# Exploring an antibody interface with a MafI immunity protein

The starting design is an antibody Fv modelled against a MafI family immunity protein from Microbulbifer, at a largely helical site.

Target sequence: MSTINMEYLIKEGRELLQNLEDLASSYHVKSDMHEKLSWETVGIGGMLSQLVSGSELTYSLISSNLEKEWGQELVDSHPDLFKRVYRFRDAYYRAKNT

Starting design: VH: DVQLKQSGPGLVQPSQSLSITCTVSGFSETIVYDHWVRQSPGKGLEWLGVILSYGSVVYNAAFISRLTISKDNSKSQVFFKMNSLQANDTGIYYCGRNDVDDGKDYWGQGTSVTVSS VL: DIQMTQTTSSLSASLGDRVTISCRASQDVKNNVNWYQQKPDGTVKLLIYYTSNLQSGVPSRFSGSGSGTDYSLTISNLEQEDIATYFCQQLVSKPFTFGGGTKLEIK

Computed backbone of the complex, before any changes:
């Protein structure tokens, strides 16, 4: 099993934060879509903060079903971004459990 | 050192709007989240919302209908506007900055707001 | 909403004492707990993040511990400057709720 490349994971996390906020800005600031994307950004930020600082990886997401958190409309509209977020969270949890 | 300085009026008439500007100085480029919190005699500390690095906002649902948080990164300023103030909105309003890279946060000095009846 | 409860609203202690301030969450917050100090002049600063991590510039006599629903802040060797109100906060789900605060006084 390959060792998780922490430098790559941190770089991906930073890009995801920017991409999620960019997408959120295309929706009205008080819309459901904007809130969902902004909330995802907060979650990724928490995970990234621990990765960058070298802190104990203790971040635990409330939901185990990312598709449900996003809702089908958002997933269908942005499947590639959804997949990147899913992979980042999965990689974080693999690093946490090592 | 990072410093957050708040400005805004201390006395507000009922049903009017409150505007507070939080100006950040002594700072490097990083991913930051800026929170707003208030302290009132009846409710203690309440989290009101957070604005993210590029302007996205997550609000406390109890305030979303009358609260707008925005920012101007070129001026290092975060803006708070709350409409329709009532007597129970009297309190101290704080801005705070969380640095995502290291988990550190910093607080403004607070803005004391009195809503006269 | 997750409730954060600090059952002790006021605490008196002597200089040099070790005090512990407790905070209980209404559900598991998975160590996502911060502790804040509010001085009498209203100044607020972060002391502890993620249960036990000391914020830069905070004296080492402050420490945090806990898990699940039960968390605590400990101040060893109490000093005059520690007169303040101490708040816990959960950061696992919005709204990010605070405890009611524990006011620390020096006898």
């Amino acid at each position: 099993m390959s060792t998780i490349n922490m430098e790559y994971l941190i770089k991906e996390g930073r890009e995801l934060l920017q991409n999620l906020e960019d997408l959120a800005s295309s929706y009205h600031v008080k819309s459901d879509m904007h809130e969902k994307l902004s909330w995802e950004t907060v979650g990724i930020g928490g995970m990234l903060s621990q990765l960058v600082s070298g802190s104990e990886l203790t971040y635990s997401l409330i939901s185990s079903n990312l598709e449900k958190e996003w809702g089908q409309e958002l997933v269908d509209s942005h499947p590639d971004l959804f997949k990147r977020v899913y992979r980042f969270r999965d990689a974080y949890y693999r690093a946490k459990n090592t | 050192d990072v410093q957050l300085k708040q400005s805004g009026p201390g006395l507000v008439q009922p049903s009017q709007s409150l505007s507070i500007t939080c100006t950040v100085s002594g700072f490097s480029e990083t991913i930051v989240y800026d929170h707003w919190v208030r302290q009132s005699p009846g409710k203690g500390l309440e989290w009101l919302g957070v604005i993210l690095s590029y302007g996205s906002v997550v609000y406390n649902a109890a305030f979303i209908s009358r609260l707008t948080i925005s920012k101007d990164n070129s001026k290092s300023q975060v803006f708070f506007k709350m409409n329709s103030l009532q007597a129970n909105d009297t309190g101290i309003y704080y801005c705070g900055r969380n640095d995502v890279d290291d988990g550190k946060d910093y607080w403004g000095q607070g803005t004391s707001v009195t809503v006269s009846s | 909403d997750i409730q954060m409860t600090q059952t002790t609203s006021s605490l008196s202690a002597s200089l040099g004492d070790r005090v512990t301030i407790s905070c209980r969450a209404s559900q598991d917050v998975k160590n996502n707990v911060n502790w804040y100090q509010q001085k009498p002049d209203g100044t607020v600063k972060l002391l502890i993040y993620y249960t036990s991590n000391l914020q830069s510039g905070v004296p080492s006599r402050f420490s945090g511990s806990g898990s699940g629903t039960d968390y605590s802040l400990t101040i060893s060797n109490l000093e005059q400057e520690d007169i303040a109100t101490y708040f816990c906060q959960q950061l696992v789900s919005k709204p990010f709720t605070f405890g009611g605060g524990t006011k620390l006084e020096i006898k």

H: and L: mark the antibody's heavy and light chains, target residues have no prefix, and numbering runs sequentially along each chain. All structures and binding outcomes here are model predictions, and experiments could show something different.

CDR-H2 makes the most contacts, surrounding Glu21 and extending to Val29, Lys30, Ser38 and Trp39. CDR-H1 touches Leu17, Thr41 and Val42, CDR-H3 reaches Arg14 and Ser49, and CDR-L3 meets Glu35, Trp39 and Ile62. Each new design is compared with the working design, the best one up to that point.

## 1. What does H:Y33N + H:S53Y do to the starting design?

Predicted affinity falls sharply, and the model cannot place the antibody reliably. Originally, H:Tyr33 in CDR-H1 lies against Val42 and hydrogen-bonds to the Thr41 backbone, while the H:Ser53 backbone bonds to Glu21. Asparagine may be too short for the first job, or tyrosine too bulky for the second.

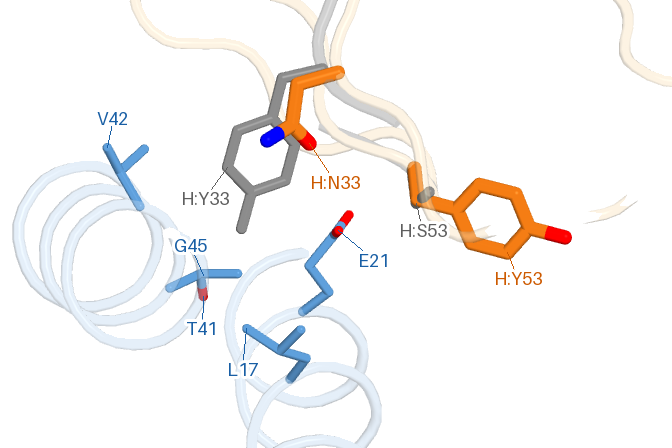
H:Y33N + H:S53Y near Glu21, Thr41 and Val42, with old side chains gray, new ones orange and target residues blue. In every panel, a dashed line is a polar contact in that particular model; the discussion ignores those that don't recur across predictions.

## 2. How does L:V92S fare in CDR-L3?

The modelled interaction gets weaker. L:Val92 rests against Ile62, whereas the smaller, polar serine finds no lasting partner, suggesting that this spot needs a nonpolar surface. Farther away, CDR-H2 also loses contacts with Val29 and Lys30.

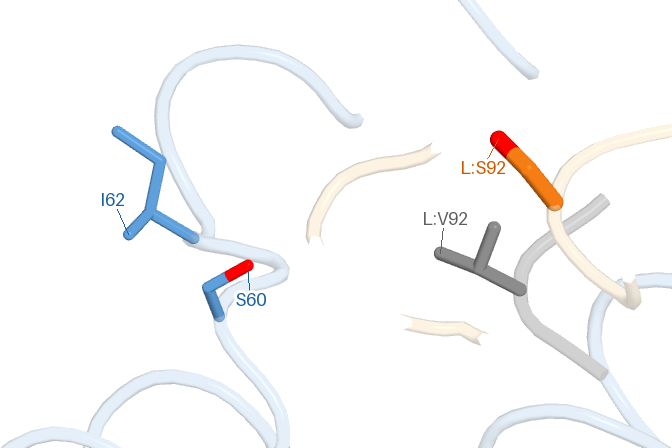
L:V92S beside Ser60 and Ile62.

## 3. What about H:I31Q in CDR-H1?

This substitution is predicted to be harmful. Both isoleucine and glutamine touch Leu17, so the contacts alone do not explain the loss. A polar amide may simply be a poorer neighbour for leucine than a branched hydrocarbon.

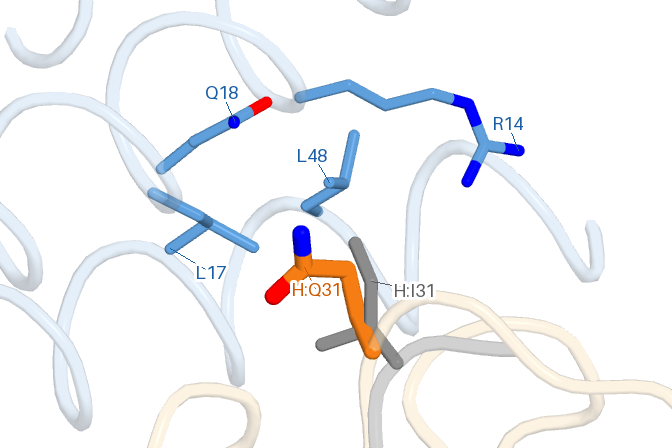
H:I31Q with Arg14, Leu17, Gln18 and Leu48.

## 4. What comes of pairing H:Y54L + L:N32E?

Predicted affinity barely moves, and the working design stays. H:Leu54 reproduces tyrosine's packing against Gln18 and Glu21 and its backbone bond to Glu21, so the ring seems dispensable. In CDR-L1, L:Glu32 reaches Tyr59 where asparagine had no consistent contact, but H:Ser56 loses a hydrogen bond to Glu21.

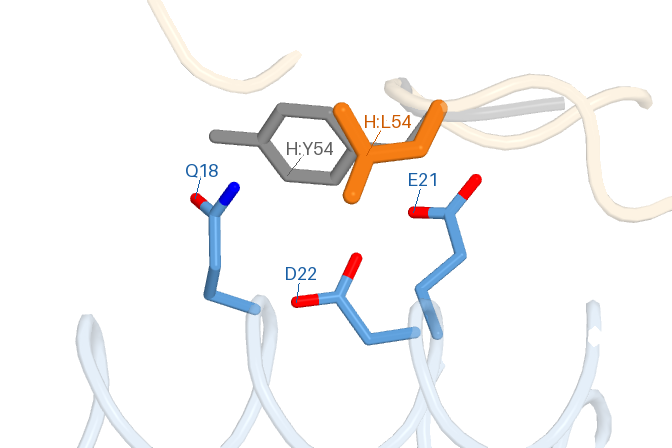
H:Y54L beside Gln18, Glu21 and Asp22.

## 5. How does CDR-H2 respond to H:S56H?

The substitution is expected to reduce affinity greatly, and it leaves no trustworthy binding pose. H:Ser56 sits against Glu21, bonding to it through both backbone and side chain. A histidine ring probably needs more room than this close approach allows.

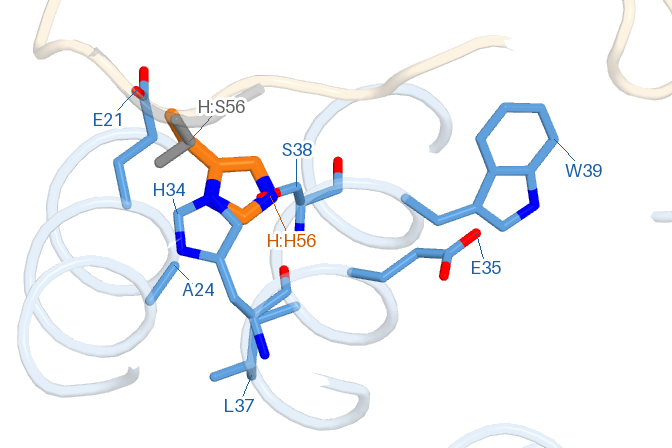
H:S56H laid onto the earlier design's pose, near Glu21, Ala24, His34 and Ser38.

## 6. What happens with H:Y54R + H:V100I?

Predicted affinity rises, and this becomes the working design. H:Arg54 keeps tyrosine's contacts and adds a salt bridge to Asp22. In CDR-H3, H:Ile100 retains valine's packing and backbone bond at Ser49, while its extra carbon extends the contact to Gly45 and Leu48. Charge pairing and fuller packing could both contribute.

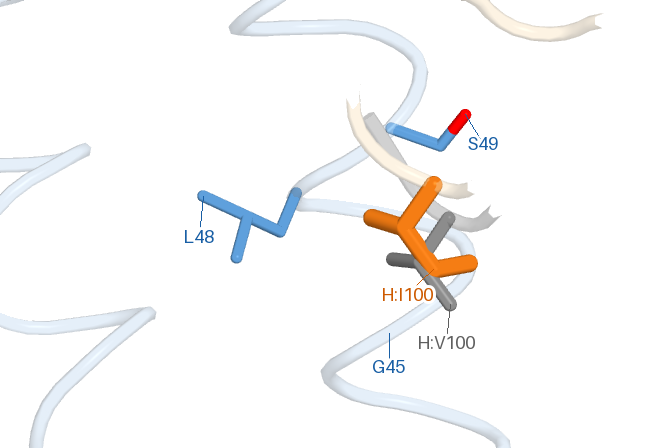
H:V100I beside Gly45, Leu48 and Ser49.

## 7. Where does H:S56P lead?

The modelled interaction is essentially unchanged, so serine stays. Proline lacks both a hydroxyl and a backbone NH, and it trades serine's bonds to Glu21 for packing against Glu21 and Ala24. H:Gly55 loses its Glu21 bond and H:Leu52 leaves Val42, while new contacts with Arg14 and Ser60 may compensate.

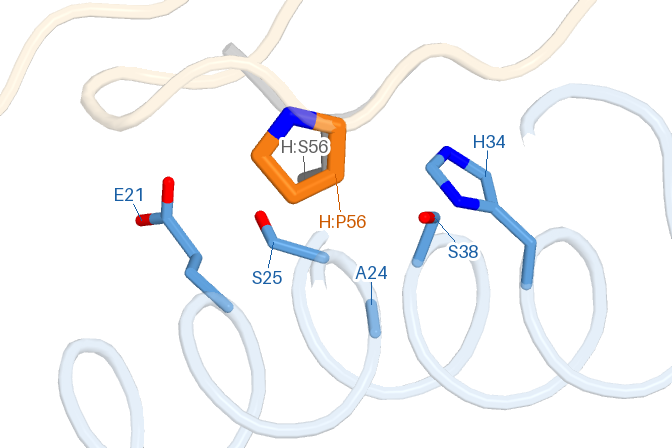
H:S56P with Glu21, Ala24, Ser25, His34 and Ser38.

## 8. What is the effect of H:S53N + H:G103Q?

The pair is expected to enhance affinity and joins the working design. H:Asn53 keeps serine's backbone bond to Glu21. In CDR-H3, glycine only grazes Ser49, but H:Gln103 lies against it and forms a hydrogen bond, although L:Tyr50 loses contact with Gln50. The added reach is a plausible cause, but neither substitution is tested alone.

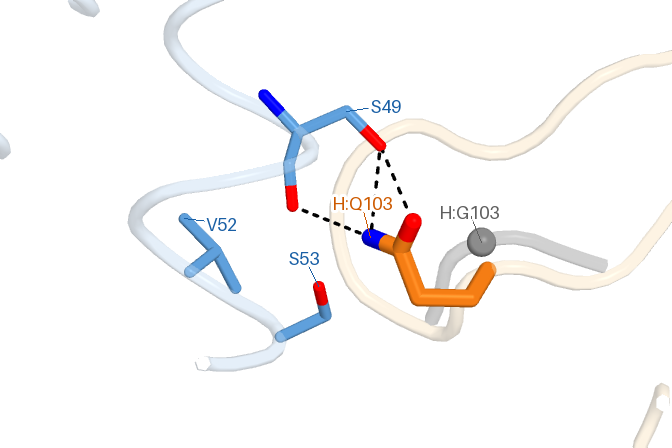
H:G103Q near Ser49, Val52 and Ser53.

## 9. How does the light chain take L:N32G + L:Y50F?

The pair is predicted to be harmless but no help, and is not kept. L:Gly32 gives up asparagine's faint contact with Thr58 and Tyr59. In CDR-L2, removing the L:Tyr50 hydroxyl eliminates a bond to Thr58, and the phenylalanine settles against Gln50 and Tyr59 instead. With L:Asn31 now touching Thr58, this edge appears adaptable.

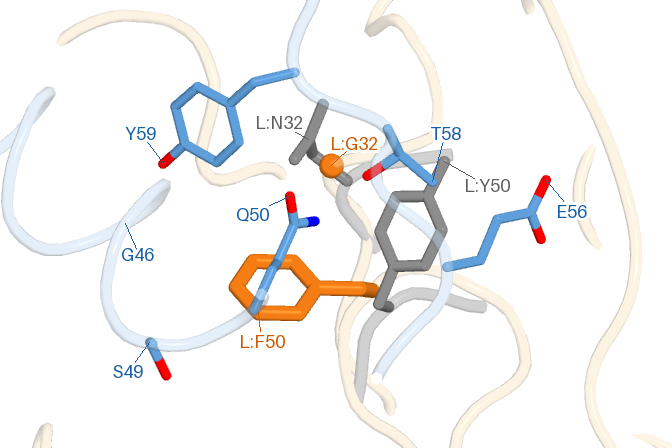
L:Y50F + L:N32G near Gln50, Thr58 and Tyr59.

## 10. What follows from H:G55A + H:I100Y?

The modelled interaction gets much weaker. H:Gly55 bonds to Glu21 through its backbone, but alanine hardly reaches that residue, perhaps because the loop needs glycine's conformational freedom. H:Tyr100 keeps isoleucine's Ser49 contacts and also lies over Gly45 and Gly46, so its contacts show no obvious fault. Either substitution could be responsible.

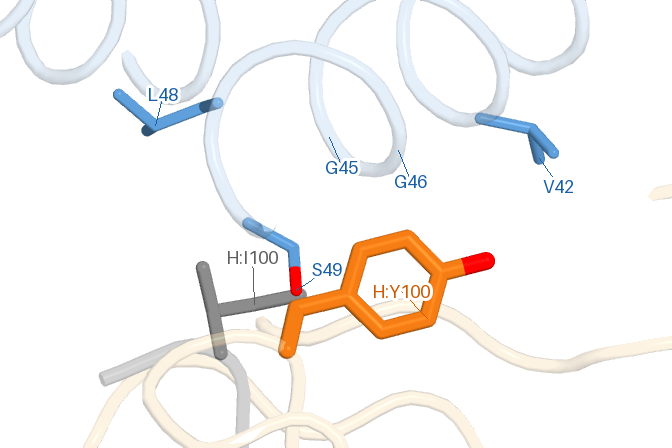
H:I100Y with Val42, Gly45, Gly46, Leu48 and Ser49.

## 11. What does H:Y59F change in CDR-H2?

This substitution is predicted to be helpful and is carried forward. Tyrosine rests against Lys30, while phenylalanine contacts both Lys30 and Val29. Without its hydroxyl, the ring probably fits better against valine and the hydrocarbon stem of lysine. L:Lys94 also gains packing against Glu35.

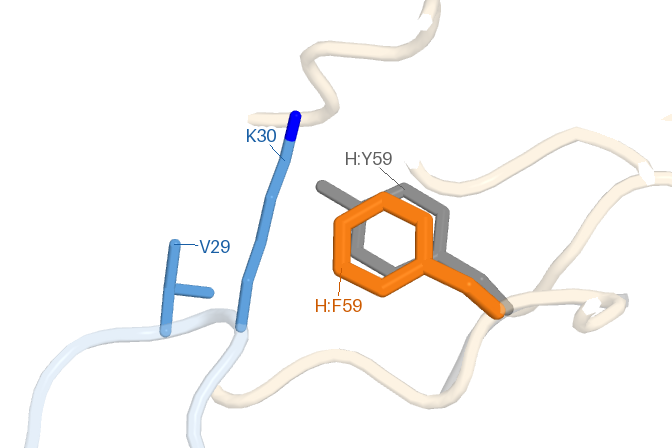
H:Y59F beside Val29 and Lys30.

## 12. How do the neighbours H:V58T + H:F59Y fare?

Predicted affinity drops steeply. H:Val58 packs against Ser38 and Trp39, but threonine, similar in shape and more polar, bonds to Glu35 instead. Both the restored H:Tyr59 and H:Val57 lose contact with Val29. The reversion undoes the previous gain, and losing nonpolar contact with Trp39 probably adds to the cost.

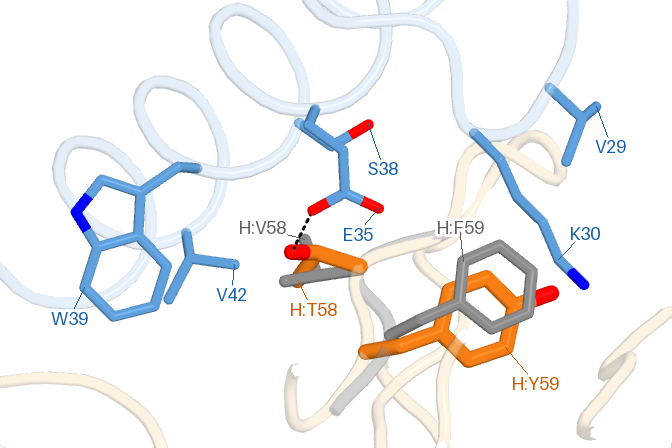
H:V58T + H:F59Y near Val29, Lys30, Glu35, Ser38 and Trp39.

## 13. What happens with H:S56A?

Predicted affinity holds steady, and serine is retained. Alanine loses the hydroxyl's bonds to Glu21 and Ser38 but preserves the backbone bond and packing at Glu21. Taken with proline and histidine, this suggests that compact size matters more here than hydrogen bonding.

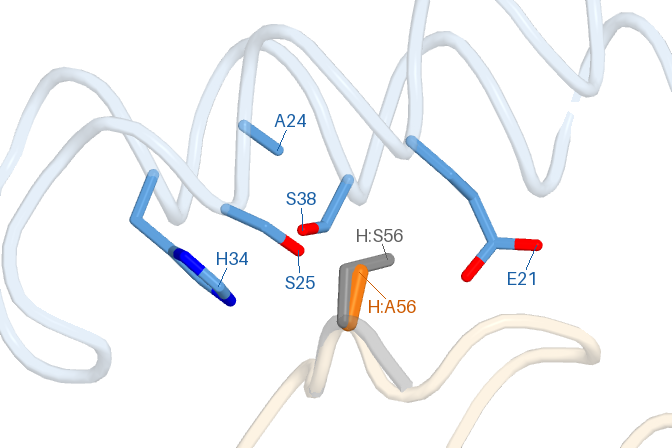
H:S56A with Glu21, Ala24, Ser25, His34 and Ser38.

## 14. What does H:G55V + L:K94L bring?

The pair is predicted to be very harmful. H:Val55 keeps glycine's Glu21 bond and adds contacts with Ser25 and His34, yet H:Leu52 loses Glu21 and Ser38, and H:Tyr33 switches its bonding from Thr41 to Val42 and Gly46. L:Leu94 still touches Trp39 but cannot form lysine's salt bridge with Glu35. The shifted fit and the missing charge are both suspects.

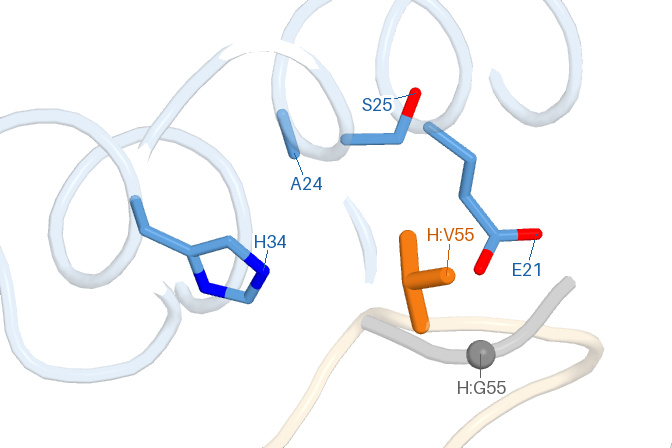
H:G55V near Glu21, Ala24, Ser25 and His34.

## 15. How about H:L52D + L:F96P?

The modelled interaction weakens drastically, with no dependable pose to inspect. In the working design, H:Leu52 nestles among Glu21, Ser38, Thr41 and Val42, and L:Phe96 lies against Trp39. Aspartate would bring a negative charge close to Glu21, while proline removes an aromatic partner for tryptophan. Either could undermine the fit.

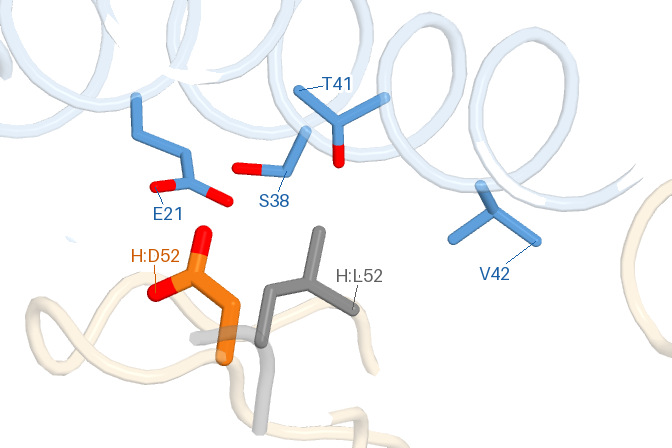
H:L52D with Glu21, Ser38, Thr41 and Val42.

## 16. What does H:Q103M do in CDR-H3?

No real change in affinity is expected, so glutamine remains. In the current model it packs against Ser49 and Ser53 and hydrogen-bonds to Ser53 and Ser55. Methionine gives up those bonds but covers Ser49, Gln50 and Ser53, suggesting that a long side chain can serve here whether polar or not.

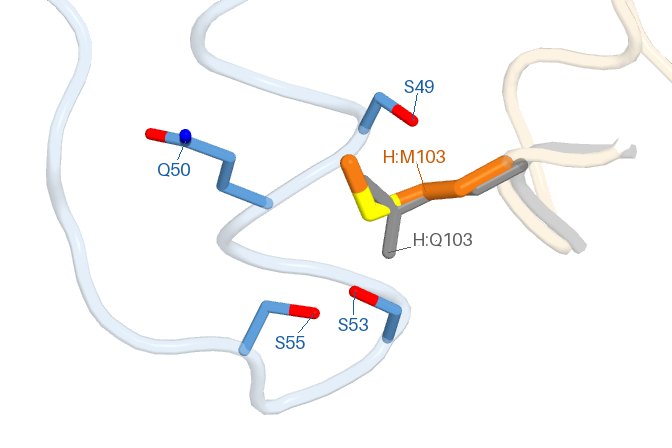
H:Q103M beside Ser49, Gln50, Ser53 and Ser55.

## 17. What results from H:Y33A + H:V57W?

Predicted affinity plunges, and the antibody's placement becomes uncertain. Alanine cannot supply the H:Tyr33 bond to the Thr41 backbone. H:Val57 touches Val29 and bonds through its backbone to His34, an arrangement that tryptophan might crowd. Both designs that replace H:Tyr33 fare badly, but each carries a second substitution.

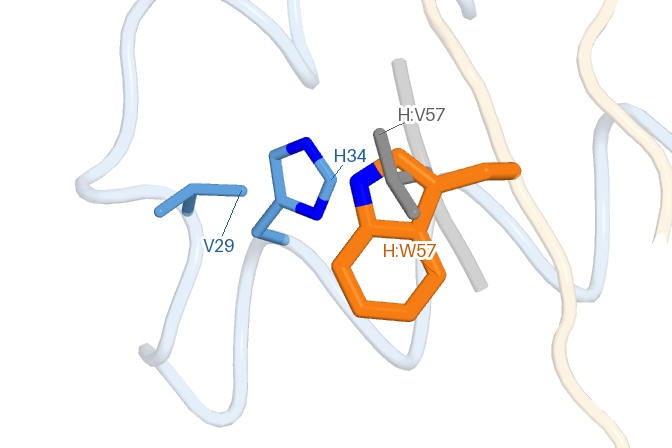
H:V57W near Val29 and His34.

## 18. How does H:I31V + L:K94M compare?

The combination is expected to reduce affinity. The shorter H:Val31 only brushes Leu17, where isoleucine packs against it. L:Met94 preserves lysine's contact with Trp39 but loses Glu35 and the salt bridge, and H:Val58 slips away from Trp39. Either substitution could explain the decline.

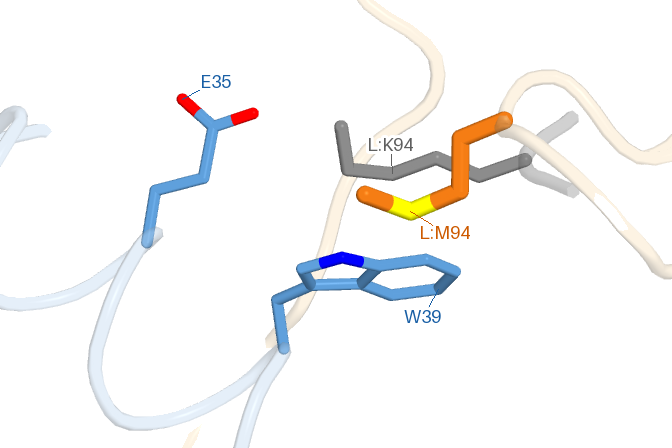
L:K94M beside Glu35 and Trp39.

## The resulting antibody

Design 11 is the best overall, carrying H:S53N + H:Y54R + H:Y59F + H:V100I + H:G103Q. Its predicted affinity is far higher than the starting design's, and its interface is modelled with confidence.

Final design: VH: DVQLKQSGPGLVQPSQSLSITCTVSGFSETIVYDHWVRQSPGKGLEWLGVILNRGSVVFNAAFISRLTISKDNSKSQVFFKMNSLQANDTGIYYCGRNDIDDQKDYWGQGTSVTVSS VL: DIQMTQTTSSLSASLGDRVTISCRASQDVKNNVNWYQQKPDGTVKLLIYYTSNLQSGVPSRFSGSGSGTDYSLTISNLEQEDIATYFCQQLVSKPFTFGGGTKLEIK

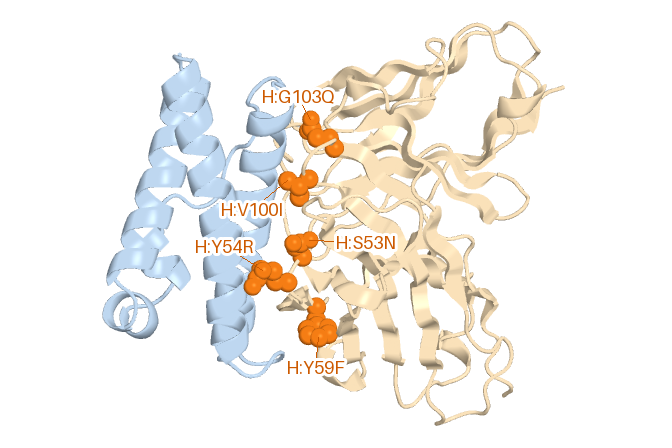
The whole final complex, with the target pale blue, the antibody pale orange and side chains that differ from the start as orange spheres.

## What does this target want from a binder?

The predictions favor a close-fitting CDR-H2 whose backbone, from H:Asn53 to H:Ser56, hydrogen-bonds to Glu21. H:56 should be compact: serine, alanine and proline all serve, while histidine is best avoided. Glycine looks safest at H:55, although its replacements appear only in pairs.

Single substitutions support nonpolar side chains at three places: H:Ile31 against Leu17, H:Phe59 against Val29 and Lys30, and L:Val92 against Ile62. Paired substitutions suggest, less firmly, keeping H:Leu52 by Val42, H:Val57 by Val29, H:Val58 and L:Phe96 against Trp39, and H:Tyr33 bonded to Thr41.

The favored design also pairs H:Arg54 with Asp22, L:Lys94 with Glu35 and H:Asp101 with Arg14, though no design isolates these salt bridges. Near Ser49, it uses isoleucine at H:100 and a long side chain at H:103, where glutamine and methionine do equally well.

Overall, the predictions argue against making the nonpolar contacts polar, crowding the loop at Glu21 or removing the charge opposite Glu35.